Biochemist: The target is a PIN family toxin component of a toxin-antitoxin system from Cytophagales.

Target sequence: MNQPTVLDTNTLVSTIILPRSVPARAYQKAIDRGELVVSESTLAELYDVLQRSKFDKYVSLEKRLFFYAELAEIAIHVPITHTSTACRDPKDNKFLELALSASASFIISGDSDLLILHPFQGVAILSPADYLLN

Starting minibinder sequence: GRRRRRRRIRRVFFEQFRRAYRNFKRAMRRNGRRFRYDFDDDDDDDDDFYSRFSDNEARAARAFIAEVRRLFRRYRRAMRR

The two are predicted to dock like this:
């Protein structure tokens, strides 16, 4: 794994909701390179969001659950060995902790609260569009 | 503490979830199909997810979804404590 890559929850949700979007292409790049990393807490947040009924009108629950199942199978699961409190929103610290624990090269996010931390302890925090240019 | 308990609950949930998906993939292989979900296959979107499967395959897919919903309910109860 050359450049371990963290995708935030909104980027992953955008992938299944809008499969031809820039976030979906970033997801595909990370998966194709075998570089997507996840933790227990990032997977738990993703599942909690993906099961919400508000998405039923865009993509069926079955498609969202199969997407999650395949993602969980192909992603690299990383135990958390670092803590961080650098985010303005504490629930976003899990992405920093995962990136540090995985020795990640990238965190991919459209969230300005994460993007303003770039670069973070050797981790590049990039939008999906910028990640695609790498 | 509470943080350690939540990690254990998550770990158990993910172990059971991954096993359910493996069981589904085994059932698909017994029906001659190597299943891989393709999220960007927006072909027609007929509204029936199950129409892409034979009857035996659809039964396996429904069983997977039912098991996942059951596991999620248990997980939610455990996380409420």
């Amino acid at each position: 794994m050359n450049q371990p890559t963290v995708l935030d929850t909104n980027t992953l949700v955008s992938t299944i909701i809008l499969p031809r979007s820039v976030p979906a292409r970033a997801y595909q790049k990370a998966i194709d390179r075998g570089e997507l990393v996840v933790s227990e807490s990032t997977l738990a947040e993703l599942y909690d969001v993906l099961q919400r009924s508000k998405f039923d009108k865009y993509v069926s629950l079955e498609k969202r659950l199969f997407f999650y199942a395949e993602l969980a199978e192909i992603a690299i699961h990383v135990p958390i060995t670092h803590t961080s409190t650098a985010c303005r929103d504490p629930k976003d610290n899990k992405f920093l902790e995962l990136a540090l624990s995985a020795s990640a090269s990238f965190i991919i996010s459209g969230d300005s609260d994460l993007l303003i931390l770039h670069p973070f302890q050797g981790v590049a925090i990039l939008s999906p569009a910028d990640y695609l240019l790498n | 503490g509470r943080r350690r308990r939540r990690r254990r609950i998550r770990r158990v949930f993910f172990e059971q979830f991954r096993r359910a998906y493996r069981n589904f993939k085994r059932a698909m292989r017994r029906n001659g199909r190597r299943f891989r979900y393709d999220f960007d296959d927006d072909d027609d979107d007929d509204d029936d997810f199950y129409s892409r499967f034979s009857d035996n395959e659809a039964r396996a897919a429904r069983a997977f979804i039912a098991e996942v919903r059951r596991l999620f309910r248990r997980y939610r109860r455990a996380m409420r404590r």

Structural biologist: All the structures and binding outcomes here are computed predictions, not measurements.

Biochemist: The binder's loop residue Y37 rests against target K63, F66, F67 and E70. Does Y37F give better predicted affinity than the starting design has?

Structural biologist: Yes, better, so it is carried forward. F37 keeps those partners and adds target I16. Dropping the hydroxyl probably suits this largely nonpolar patch. Binder D40 also gains a salt bridge to target R20.

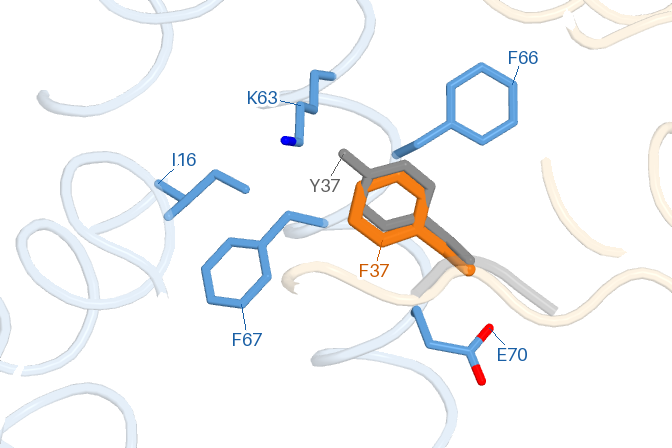
Y37F beside target I16, K63, F66, F67 and E70, with the old side chain gray, the new one orange and target residues blue. In every panel, a dashed line is a polar contact in that particular model; the description keeps to bonds found in a majority of the models.

Biochemist: In the binder's first helix, F14 touches target E40, L43 and A44, while R69 in the second grazes target L61. Does predicted binding get worse or better with F14Y/R69S?

Structural biologist: Worse, most likely. Y14 hydrogen bonds to the target's A44 backbone, S69 has no lasting contact, and binder D40 loses its salt bridge. The new hydrogen bond may not repay the cost of burying a hydroxyl, but either edit could be responsible.

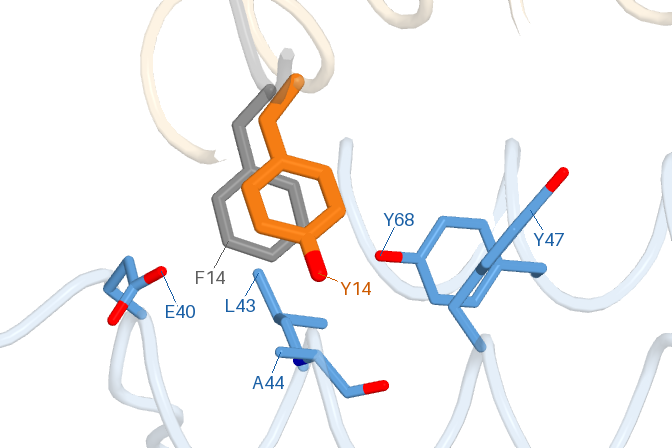
F14Y with target E40, L43, A44, Y47 and Y68.

Biochemist: Binder loop residue R36 forms a salt bridge with target E70. Describe how R36I/R69V, which also replaces the arginine near target L61, is predicted to bind compared with the best design so far.

Structural biologist: Far more weakly, and the binder finds no reliable placement. Isoleucine cannot pair with the target's glutamate, which may matter, though the two edits can't be separated.

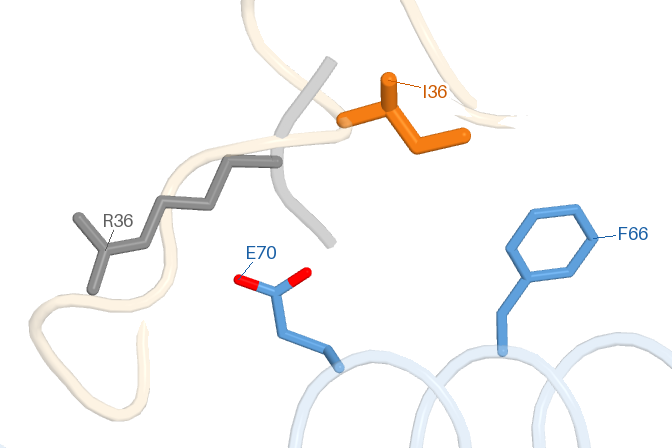
R36I overlaid on the earlier design's pose, with target F66 and E70.

Biochemist: Binder D44, in the loop, forms a salt bridge with target K63, and F72, in the second helix, lies against target Y47 and Q51. How would binding shift with D44N/F72H?

Structural biologist: It would probably strengthen, and both edits stay. N44 makes no lasting contact, while H72 keeps both neighbours and hydrogen bonds to each. A polar ring may suit those polar side chains, though neither edit can be credited alone.

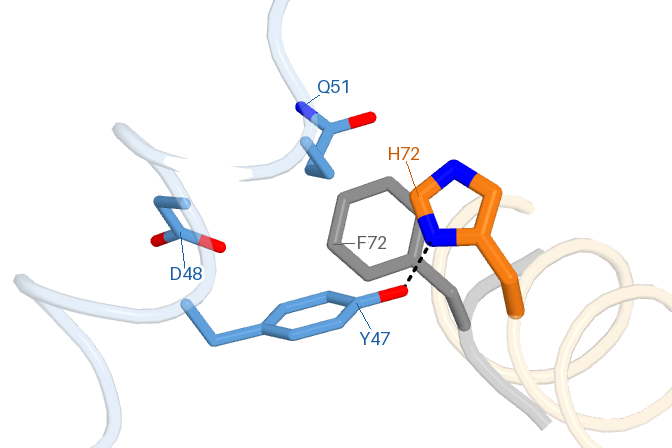
F72H with target Y47, D48 and Q51.

Biochemist: What would you expect from F37H, where the binder's phenylalanine contacts target I16, K63, F66, F67 and E70?

Structural biologist: Expect much weaker binding. H37 hydrogen bonds to the target's K63 backbone but loses I16 and E70, and binder R36 loses its salt bridge. Since phenylalanine outperforms both tyrosine and histidine, this site seems to prefer a wholly nonpolar ring.

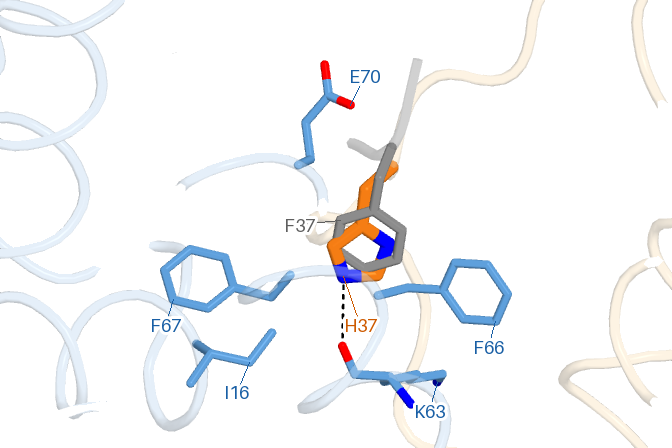
F37H with target I16, K63, F66, F67 and E70.

Biochemist: Y21, in the binder's first helix, lies across target F66, A69, E70 and E73 and hydrogen bonds to E70, which also pairs with binder R36. Tell me whether Y21L/R36E leaves predicted binding better or worse than the best design so far.

Structural biologist: Far worse, with no convincing bound arrangement. Leucine cannot make the hydrogen bond, and a glutamate at 36 could repel target E70. Either change might be enough.

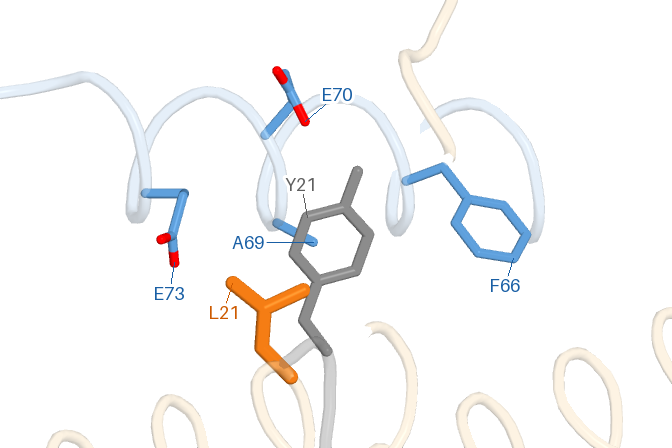
Y21L with target F66, A69, E70 and E73.

Biochemist: Binder F14 now touches target A44, Y47 and Y68, and binder H72 hydrogen bonds to target Y47 and Q51. Does F14I/H72G give better predicted affinity than the best design so far?

Structural biologist: Yes, better, and both edits are carried forward. I14 sits against target E40 and L43, while G72 only brushes Y47. Binder R7 and R10 now reach target E40, and binder F17 reaches Y47. Smaller side chains may let the first helix settle differently, though some contacts are lost and neither edit is isolated. The hydrogen bonds from H72 appear dispensable.

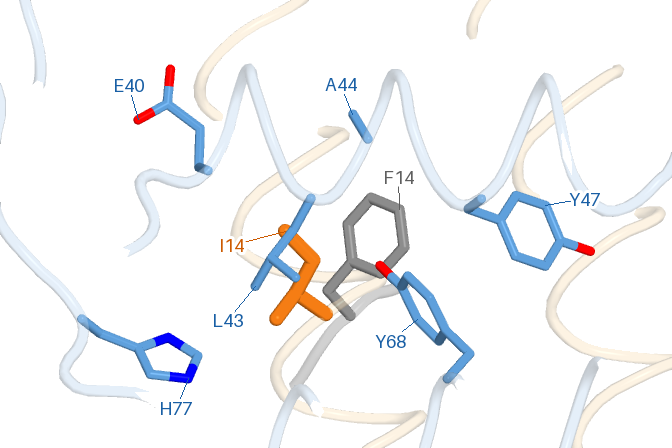
F14I with target E40, L43, A44, Y47, Y68 and H77.

Biochemist: Binder Y21 still hydrogen bonds to target E70, and Y75, in the second helix, touches target Y47. Is binding worse or better with Y21P/Y75M?

Structural biologist: Much worse, most likely, and no dependable pose emerges. Proline removes the ring and hydroxyl and tends to disrupt a helix, so it is the likelier cause, although Y75M may contribute.

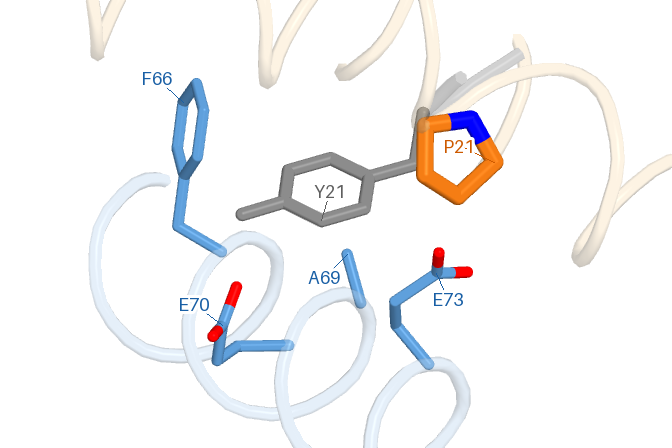
Y21P overlaid on the earlier design's pose, with target F66, A69, E70 and E73.

Biochemist: Binder D43, in the loop, has no lasting target contact, and V68, in the second helix, grazes target Y47 and L65. How does D43H/V68A bind compared with the best design so far?

Structural biologist: About equally in the prediction, so it isn't adopted. H43 stays out of contact and A68 just brushes target L65. Neither position seems to bear much load.

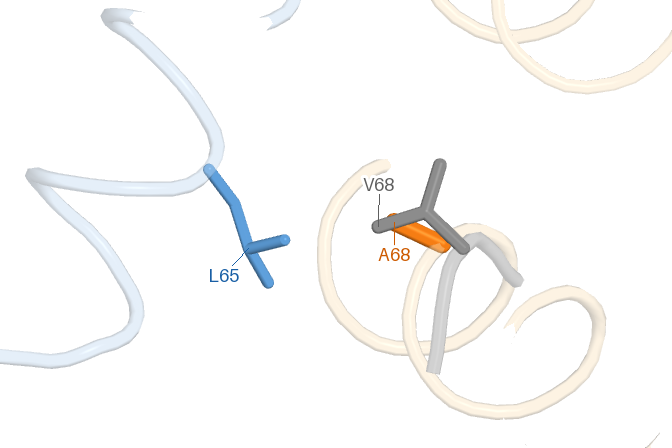
V68A with target L65.

Biochemist: F17, in the binder's first helix, contacts target Y47, L65, Y68 and A69. How would binding shift with F17V?

Structural biologist: It would probably not shift, so F17 stays. Valine holds only target Y68 and A69, but binder V68 closes on target L65 and binder K25 gains a salt bridge to target E73, perhaps compensating.

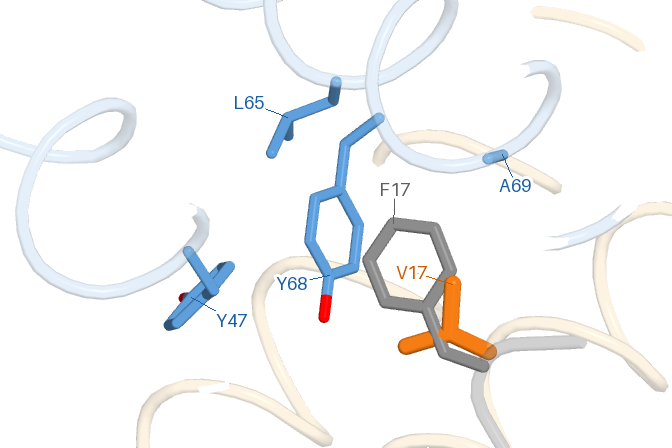
F17V with target Y47, L65, Y68 and A69.

Biochemist: Binder loop residue F39 nestles among target T15, P19, A24, Y27, Q28 and F67, while F64, in the second helix, touches target F66. What would you expect from F39Y/F64H?

Structural biologist: Expect far weaker binding, in a different pose. Y39 now meets target Q51 and R52, and H64 meets target Y47. Both edits add polarity at mostly nonpolar contacts, which may destabilize the earlier arrangement.

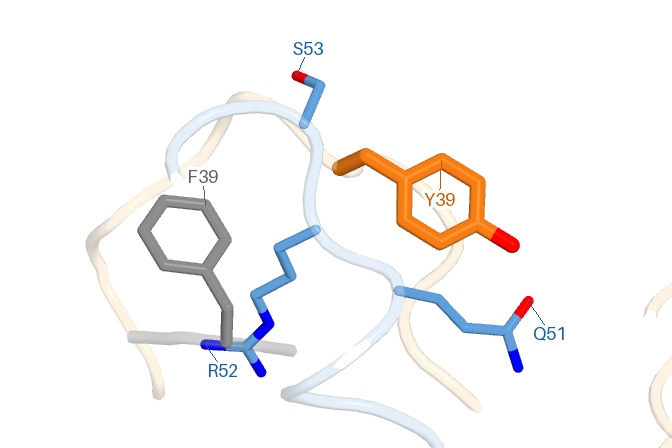
F39Y with target Q51, R52 and S53, the old binder overlaid on the new pose.

Biochemist: R10, in the binder's first helix, touches target E40 and A44, and binder loop residue D46 has no persistent partner. Does R10A/D46S leave predicted binding better or worse?

Structural biologist: Neither; it looks about equal and isn't kept. A10 only grazes target A44, and S46 stays free. Binder Y75 and R76 gain hydrogen bonds to target D48 and Q51, respectively, possibly offsetting the loss.

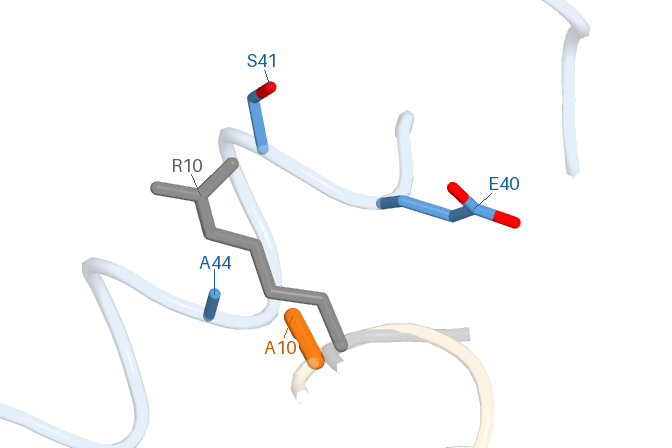
R10A with target E40, S41 and A44.

Biochemist: Binder Y21 and F64 both touch target F66, with Y21 also bonded to target E70. Does Y21L/F64Y give better predicted affinity than the best design so far?

Structural biologist: No, far poorer. L21 loses target F66 and E70 and lies against A69, A72 and E73, while Y64 keeps F66 and adds A69. Every variant replacing Y21 fares badly, which suggests its ring and hydroxyl matter, although each carries a second edit.

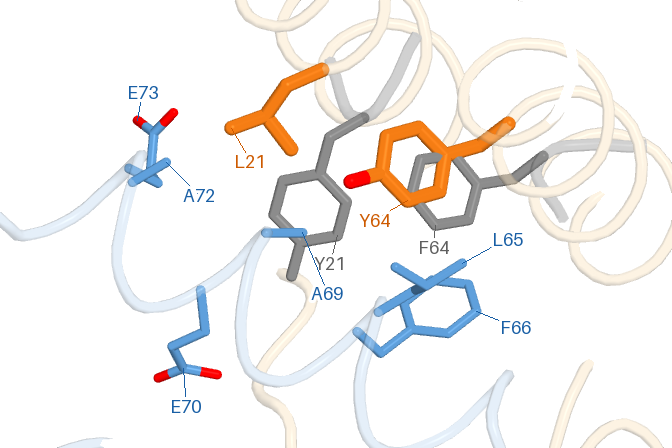
Y21L/F64Y with target L65, F66, A69, E70, A72 and E73.

Biochemist: Binder F39 fills the pocket around target P19 and Y27, and binder R69 rests on target L61. Is binding worse or better with F39V/R69E?

Structural biologist: Most likely neither, so it isn't adopted. V39 keeps target T15, P19 and F67 and adds I16, but no longer reaches A24, Y27 or Q28. E69 skims target L61 and L65. A smaller nonpolar residue seems adequate at 39.

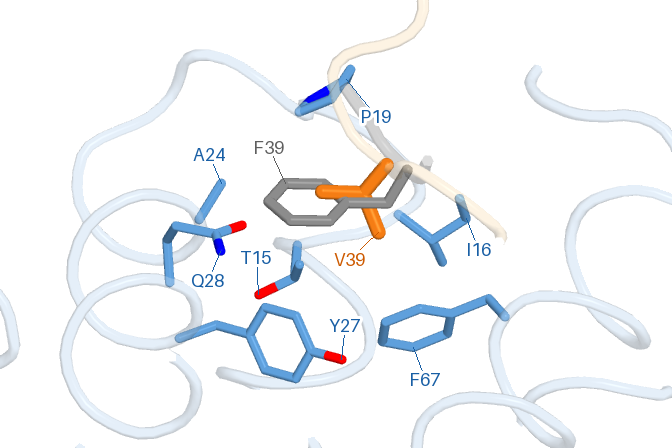
F39V with target T15, I16, P19, A24, Y27, Q28 and F67.

Biochemist: G1, at the binder's N terminus, has no stable target contact. Describe how G1S binds compared with the best design so far.

Structural biologist: It is predicted to bind about the same, and G1 stays. Serine makes no lasting contact either, presumably because this end lies outside the interface.

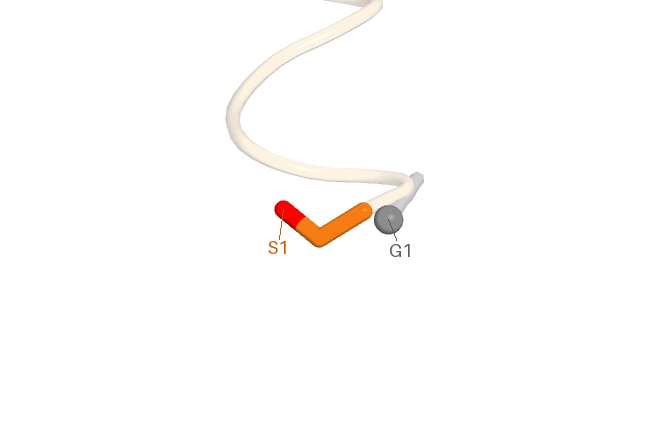
G1S, with no target residue close enough to draw.

Biochemist: How would binding shift with F39V alone, replacing the binder's ring in the pocket around target P19 and Y27?

Structural biologist: It would probably not shift, so F39 remains. Valine again touches target T15, I16, P19 and F67, which may make up for the ring's longer reach. This also suggests that R69E was roughly neutral.

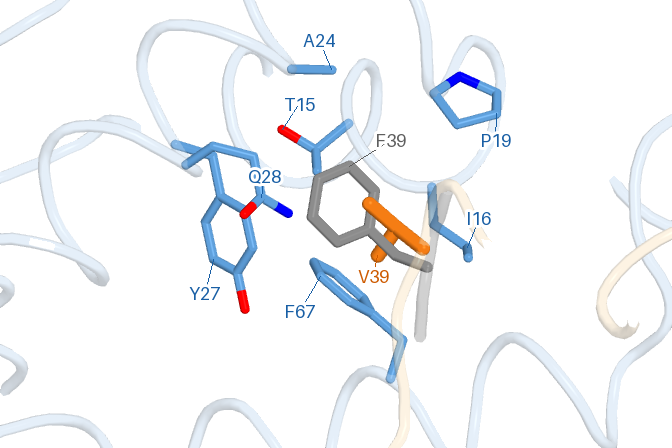
F39V with target T15, I16, P19, A24, Y27, Q28 and F67.

Biochemist: Which design comes out best overall?

Structural biologist: The one carrying F14I/Y37F/D44N/F72G relative to the start. It is predicted to bind far better than the starting design, with a confidently modelled interface.

Final sequence: GRRRRRRRIRRVFIEQFRRAYRNFKRAMRRNGRRFRFDFDDDDNDDDDFYSRFSDNEARAARAFIAEVRRLGRRYRRAMRR

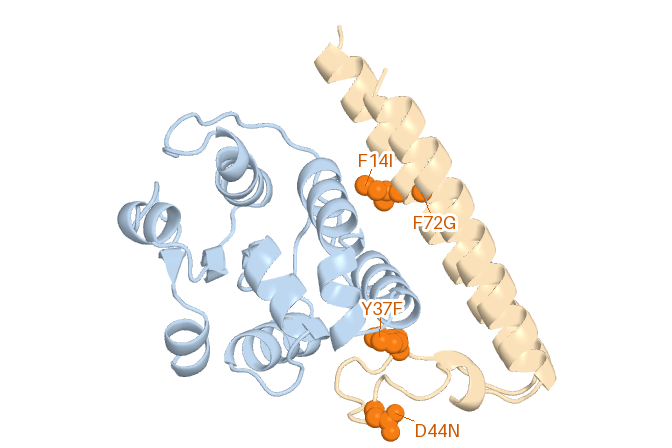
The whole final complex, with the target pale blue, the binder pale orange and side chains that differ from the start as orange spheres.

Biochemist: What does this target want from a binder?

Structural biologist: The predictions favor nonpolar cover around target F66 and F67, with polar partners for nearby E70. Binder F24, F35, F37, F49, F64 and I65 surround target F66, though several are never varied. The clearest preference is phenylalanine at binder position 37, where tyrosine does worse and histidine much worse. Tyrosine at 21 appears important, supplying both a ring against target F66 and a hydrogen bond to E70. Binder positions 17 and 39 accept either phenylalanine or valine. Isoleucine at 14 and glycine at 72 are favored as a pair, while 1, 10, 43, 46 and 68 tolerate the replacements tried.

The predictions argue against polar rings at binder position 37 and, less certainly because the edits are paired, against replacing Y21 or R36 or adding polarity at 14, 39 and 64. An extra hydrogen bond is no guarantee of better predicted binding, especially when it costs nonpolar contact.